Designing a minibinder for a bacterial DNA-binding domain

How can a small helical protein grip a surface where aromatic and aliphatic side chains lie among arginines, serines and glycines? It must cover the greasy parts while giving polar groups either partners or access to water. The target here is a bacterial protein containing a methylated-DNA-[protein]-cysteine S-methyltransferase DNA-binding domain, and the binder has 68 residues. All structures and effects on binding described here are computed, not measured.

Target sequence: MDFSNGESGKGIFETILDVVRSIPCGHVATYGQIAEKVGTPNARLVGYALSGVNSRYDDVPWHRVINRLGKISVRPSGGMYLQKELLISEGIRFDSEGRVDLEKYGWCVSL

Starting binder: DPLTEEEREVFREMADRMGGGGAGAIELVISSRTRAELRDRLREGAKNSPNPRPFQIFLEALEMAENP

Modelled complex:
């Protein structure tokens, strides 16, 4: 029974980032999908952790995480424009209402 | 609605990774009773602080996570 071993340096923040690192190029995941994989019912935690990503975390594909409506979250910083450009560069298409087709581009682990 | 302990822990981890300057913003996380109160106080910190960046980052986190 090693599940309760509070190993140094690995908290919910880093666990979220590790799950996000696993999203393959050309795919997206929702905040809820990431929260489920991490084992929390609170999808807000995913949004919080991804807001803390900076140049130190250049291996974290934060741009691949979108909301349950298939839309990019509004960012006061204007980072949603960069996120859209990054997703387009990976071959993802947005419809006329700014949505990504989650059936086509969604990260699915149940192949 | 109040912040959960998990939410406070994520904000604390964000502050630790800023390389300093996050103390003011994390104090607001600790002392605020609701997300709405925290948002208002972060706006004031971002407007009035000589180092607004930590307040802006936390404020963006609240705004980005509003409709996950």
């Amino acid at each position: 029974m090693d599940f309760s071993n509070g190993e140094s340096g690995k908290g919910i923040f880093e666990t979220i980032l590790d799950v996000v690192r696993s999203i393959p190029c050309g795919h997206v995941a929702t905040y809820g999908q990431i929260a489920e994989k991490v084992g929390t019912p609170n999808a807000r935690l995913v949004g919080y952790a991804l807001s803390g990503v900076n140049s130190r975390y250049d291996d974290v594909p934060w741009h691949r995480v979108i909301n349950r409506l298939g839309k990019i979250s509004v960012r006061p910083s204007g980072g949603m424009y960069l996120q859209k450009e990054l997703l387009i560069s990976e071959g993802i298409r947005f419809d006329s209402e700014g949505r990504v087709d989650l059936e086509k581009y969604g990260w699915c682990v149940s192949l | 609605d109040p912040l959960t302990e998990e939410e406070r822990e994520v904000f604390r981890e964000m502050a630790d990774r800023m390389g300093g300057g996050g103390a003011g913003a994390i104090e607001l996380v600790i002392s605020s009773r609701t997300r709405a109160e925290l948002r208002d106080r972060l706006r004031e910190g971002a407007k009035n602080s000589p180092n607004p960046r930590p307040f802006q980052i936390f404020l963006e986190a609240l705004e980005m996570a509003e409709n996950p």

Substitutions are always in the binder. Each design is compared with the baseline, the best design up to that point.

1. What does P68L do? The binder's terminal residue, P68, lies in a loop against target Y31 and A43. Result: predicted affinity increases, and P68L enters the baseline. Leucine keeps both contacts, while binder M64 reaches target Y31 and binder E66 forms a salt bridge with target R44. Replacing the rigid proline may let the end of the chain settle more closely.

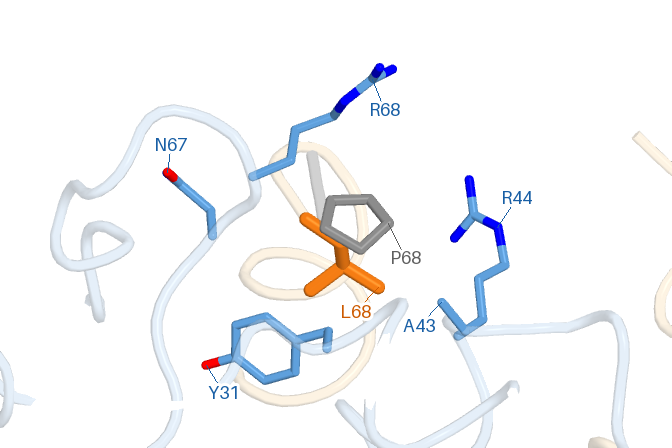
P68L, with the old side chain gray, the new one orange, and target Y31, A43, R44, N67 and R68 blue. Each close-up shows one of several predicted models, with close polar atoms joined by dashes; the text follows the consensus of the predictions, so the two can differ.

2. How do M18Q and E60M fare together? Loop residue M18 only grazes target R56. E60, in helix 4, forms a salt bridge with target R75, rests on P76 and hydrogen-bonds to S77. Result: this is a poorer predicted binder, and the baseline stays. Q18 brushes target G52, and M60 lies against target S51 and P76. Losing the polar contacts at position 60 is a plausible cause, though M18Q may contribute.

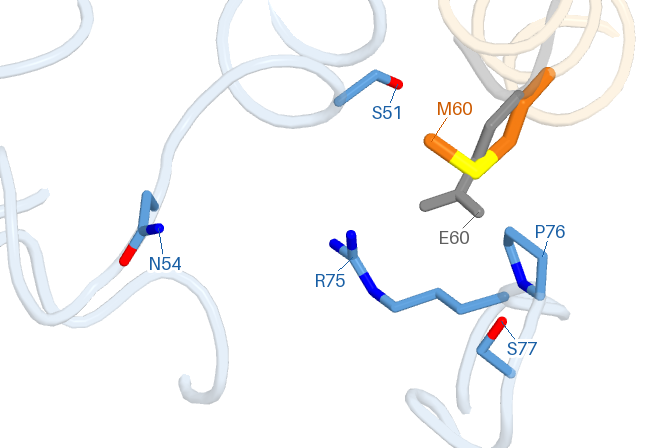
E60M near target S51, R75, P76 and S77.

3. What happens with E60Y and L62F? E60 engages the target's R75–S77 loop, and L62, also in helix 4, leans on target Y48. Result: predicted affinity is lower, so neither is kept. F62 still meets target Y48, but Y60 retains only target P76. A ring seems a poor replacement for a carboxylate beside this polar loop, although the two effects cannot be separated.

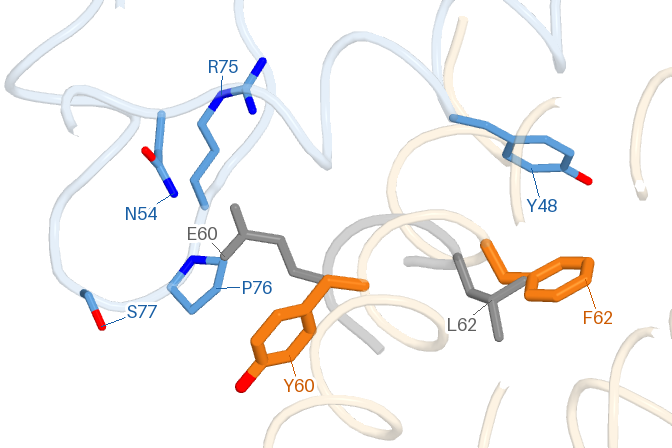
E60Y and L62F with target Y48, R75, P76 and S77.

4. What follows from L62I and A65Y? Both helix 4 residues touch target Y48, and A65 also touches target R44. Result: predicted affinity decreases sharply, and the pair is dropped. I62 stays on target Y48. Y65 lies against target Y31, G47 and Y48 and hydrogen-bonds to Y31, but leaves R44. The ring may be too bulky for alanine's place, or isoleucine's branching may disturb the packing.

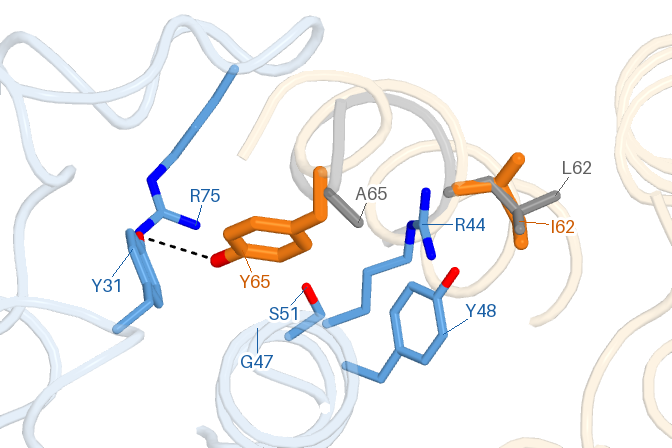
A65Y and L62I among target Y31, R44, G47 and Y48.

5. What is the effect of E5P with M64I? E5, early in helix 1, has no lasting target contact. M64, in helix 4, sits against target Y31, G47 and R75. Result: the design is a better predicted binder, and both substitutions join the baseline. P5 stays clear of the target, while I64 touches target Y31, S73 and R75. Isoleucine may fill this spot with less flexibility to lose, and proline may steady the start of its helix; either could explain the gain.

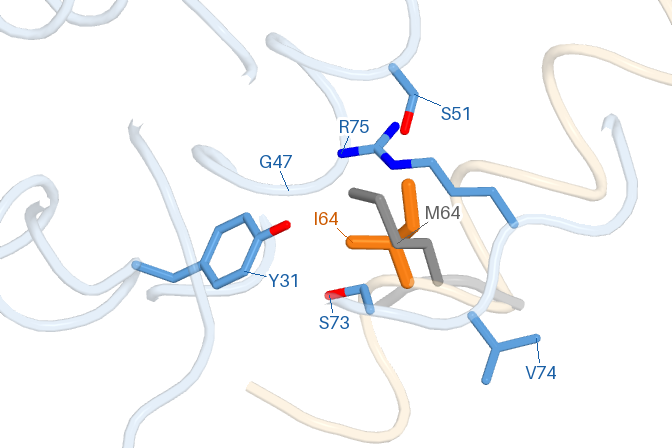
M64I beside target Y31, G47, S73 and R75.

6. How does the binder respond to F11V and A65W? F11, in helix 1, contacts target Y48, and A65 contacts target R44 and Y48. Result: predicted affinity is much lower, and the baseline stands. V11 makes no steady target contact. W65 rests on target R44 and hydrogen-bonds to its backbone, but leaves Y48. With both positions off this tyrosine, poorer coverage of its ring is a likely cost.

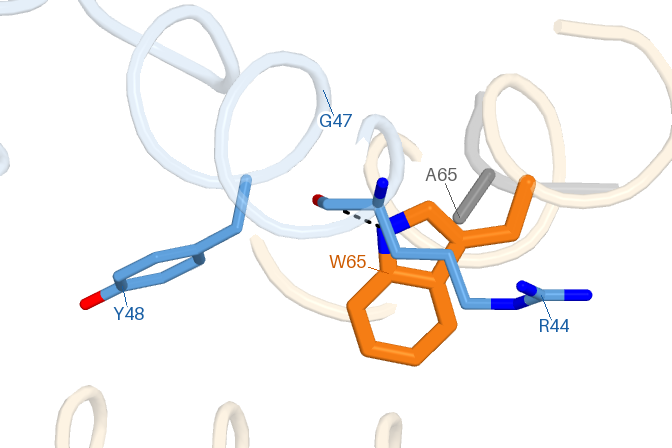
A65W near target R44, G47 and Y48.

7. What do F11P and R35K do? F11 touches target Y48. R35, in helix 3, hydrogen-bonds to that tyrosine and lies against target R44 despite their like charges. Result: the pair is expected to hurt greatly and is discarded. Neither new residue holds a target contact, and binder L62 also loses target Y48. Proline within helix 1 may distort it, compounding the lost packing.

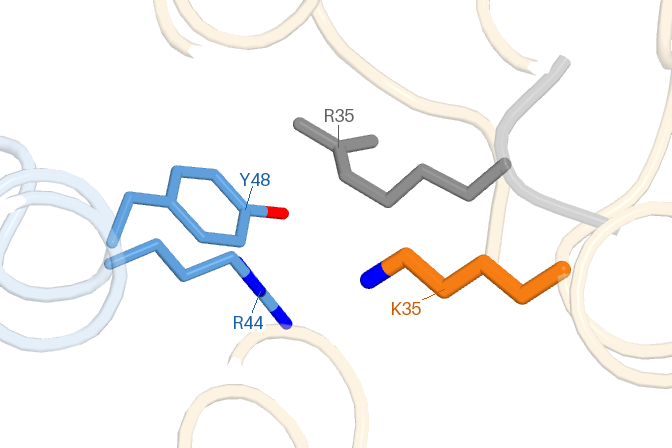
R35K with target R44 and Y48.

8. What comes of F11Y and A65T? Both original side chains touch target Y48, with A65 also on target R44. Result: this is a far poorer predicted binder, so both are set aside. Y11 and T65 keep those contacts, and T65 adds target G47. The contacts do not explain the drop; the added hydroxyls may be costly to bury, or threonine may suit the helix poorly.

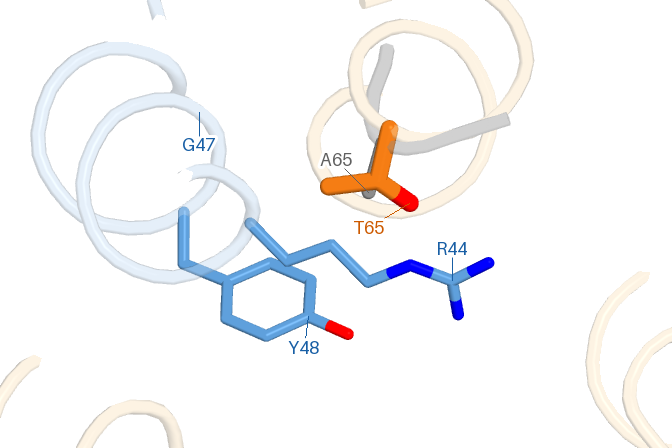
A65T against target R44, G47 and Y48.

9. How do I64E and L68F fare? I64 rests on target Y31, S73 and R75. L68 now touches target Y31, A43 and R44 and shares a backbone hydrogen bond with target R68. Result: predicted affinity decreases steeply, and neither is retained. E64 gains a hydrogen bond to target Y31 and a salt bridge to target R75. F68 keeps the packing but loses the backbone bond. The new polar contacts may not repay the cost of partly burying a charge, and the larger ring may displace the chain end.

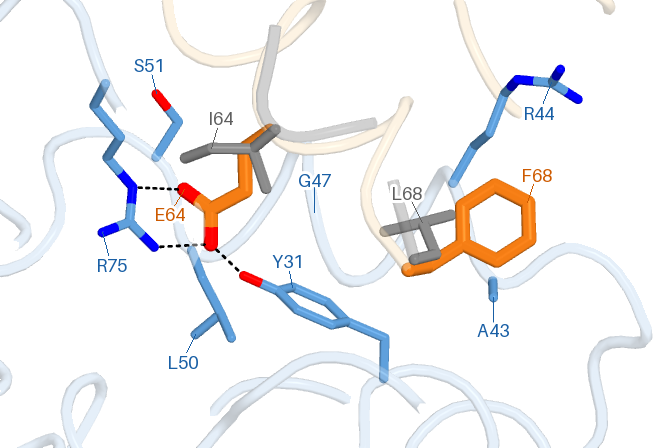
I64E and L68F among target Y31, A43, R44, G47 and R75.

10. What happens with P2R and A61G? P2, in the opening loop, has no regular target contact, while A61, in helix 4, touches target Y48. Result: predicted affinity is higher, and both are carried forward. R2 also stays off the target, and G61 only skims target G47, Y48 and S51. Removing the methyl group may let the two helices fit more closely, though P2R could contribute indirectly.

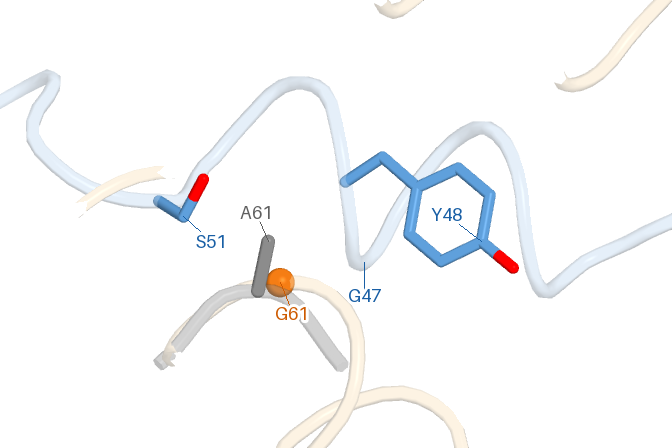
A61G facing target G47, Y48 and S51.

11. What does G61N do? G61 makes only glancing contact with target G47, Y48 and S51. Result: predicted affinity is far lower, and glycine stays. N61 presses on target S51 and hydrogen-bonds to it through the binder backbone, while binder I57 loses its packing on S51. This single substitution suggests that there is little room here, consistent with the earlier move from alanine to glycine.

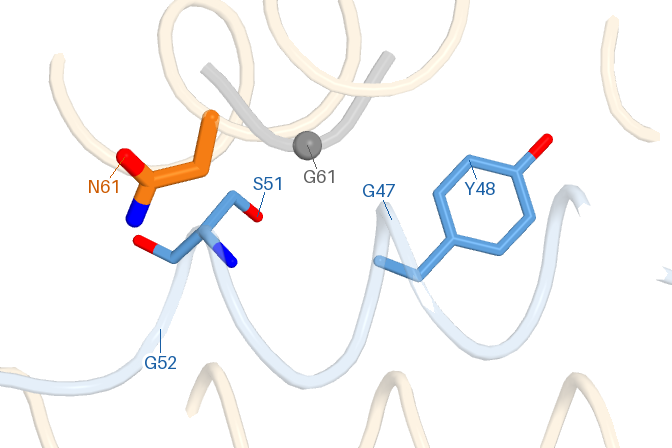
G61N beside target G47, Y48, S51 and G52.

12. What is the effect of L62K? L62 presents a hydrophobic side chain to target Y48. Result: the substitution is expected to hurt badly, and leucine remains. K62 still touches target Y48, but binder E7 loses its hydrogen bond to that residue. Lysine probably brings a charge into a place suited to nonpolar packing, and it may also unsettle the binder's own core.

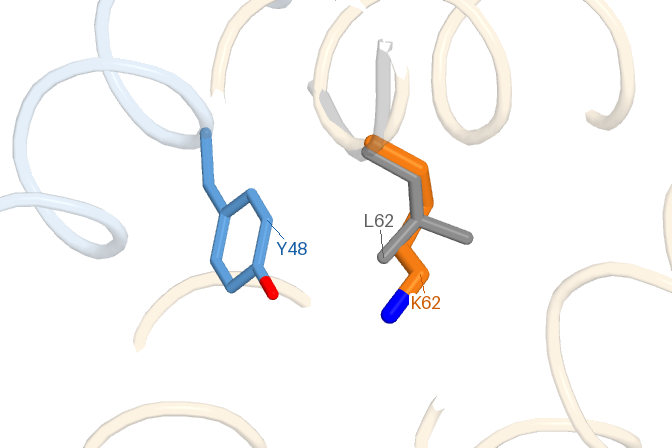
L62K next to target Y48.

13. What follows from E7N and N67R? E7, in helix 1, lies against target L45 and Y48 and hydrogen-bonds to Y48. Binder N67, in the terminal loop, just brushes target N67 and L69. Result: the design is a much poorer predicted binder and is not adopted. N7 touches only target Y48, without the hydrogen bond, and R67 grazes target N67 and S73. Asparagine may be too short, and the added arginine may be unwelcome beside an arginine-rich surface.

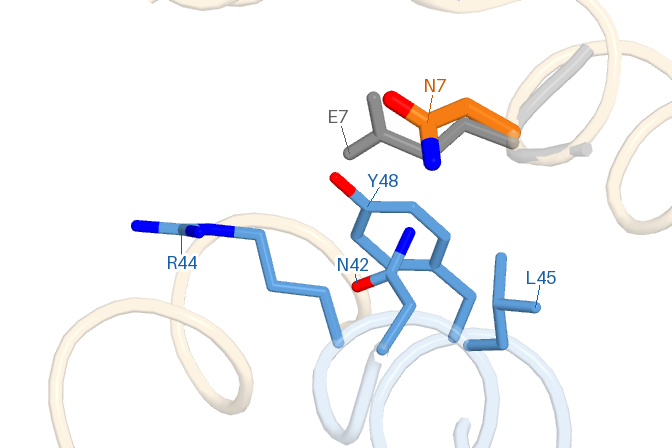
E7N with target N42, R44, L45 and Y48.

14. How does the binder respond to E6Q and E63W? E6, in helix 1, touches target L45, and E63, in helix 4, touches target V74 and P76. Result: predicted affinity decreases, leaving the baseline in place. Q6 keeps its contact, while W63 rests on target P76 and hydrogen-bonds to the V74 backbone. Binder I57 loses target S51 and G52, so tryptophan may shift helix 4. Removing negative charge near a basic surface could also matter.

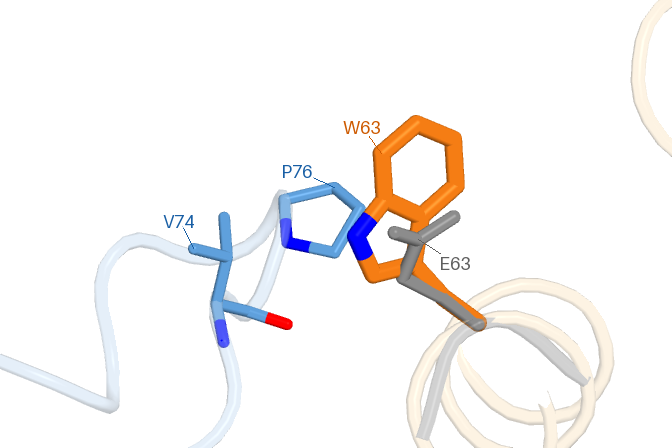
E63W beside target V74 and P76.

15. What comes of E60D and N67G? E60 now touches target S51, R75 and P76, with a salt bridge to R75 and hydrogen bonds to S77 and the G52 backbone. Binder N67 has only marginal contacts. Result: predicted affinity is essentially unchanged, and the baseline is retained. D60 lacks the salt bridge but still lies against the target loop and hydrogen-bonds to S77. The G67 backbone bonds to target N67. Either that bond compensates, or the salt bridge itself is dispensable.

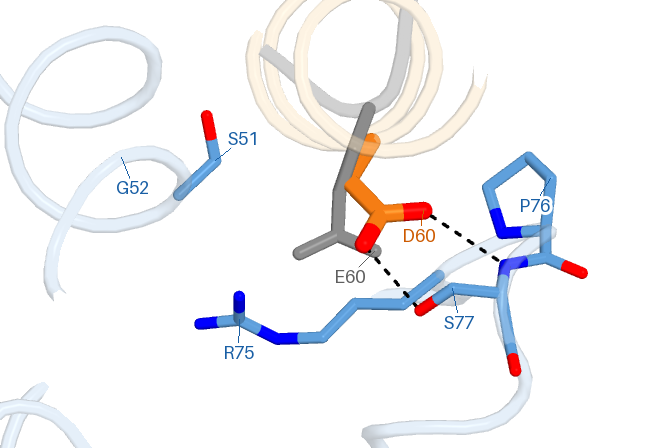
E60D near target S51, G52, R75, P76 and S77.

16. What does F11L do? F11 sets an aromatic ring against target Y48. Result: predicted affinity is lower, so phenylalanine stays. L11 still reaches target Y48, but binder A65 loses its backbone hydrogen bond to target R44. Phenylalanine's broad, nonpolar ring probably fits best here, which agrees with the valine, proline and tyrosine designs, although each of those carries another substitution.

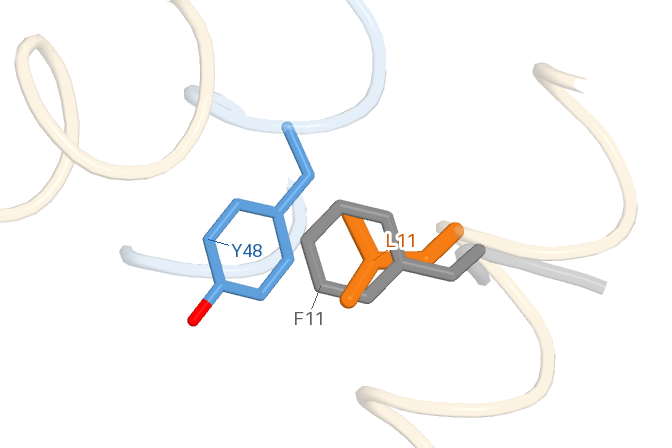
F11L against target Y48.

The best design overall is design 10, which carries P2R, E5P, A61G, M64I and P68L. It is a far better predicted binder than the starting design, and its interface is modelled with confidence.

Final binder: DRLTPEEREVFREMADRMGGGGAGAIELVISSRTRAELRDRLREGAKNSPNPRPFQIFLEGLEIAENL

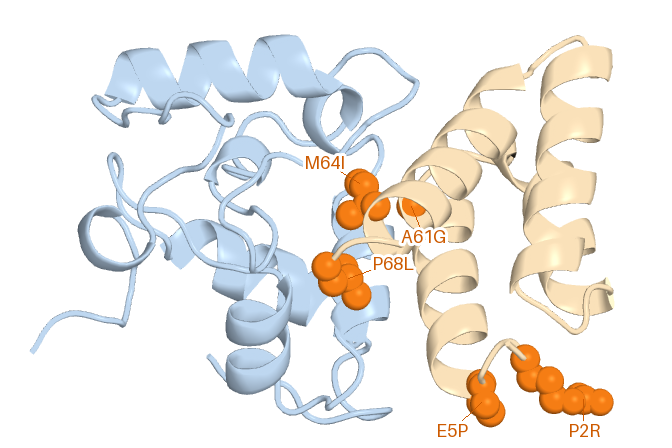
The final complex, with the target pale blue, the binder pale orange, and side chains that differ from the start shown as orange spheres.

What does this target want? The predictions favor surrounding target Y48 with binder E7, F11, M14, L62 and A65. Single substitutions support phenylalanine over leucine at 11, leucine over lysine at 62, and glycine over asparagine at 61, where space seems tight. Beside target Y31, they favor leucine over proline at 68.

Paired substitutions give less certain guidance. They point to a hydrophobic isoleucine at 64, a small alanine at 65, a glutamate at 7 that can reach target Y48, and an acidic residue at 60 that hydrogen-bonds to target S77. Binder E13 and R17 cover target F13, with R17 also pairing with target E14, but neither position is varied.

The predictions discourage added bulk at 61, 63 and 65, charge at 62 or 64, proline at 11, and loss of the acid at 60. A new hydrogen bond or salt bridge is no guarantee of higher predicted affinity when the side chain making it fits poorly.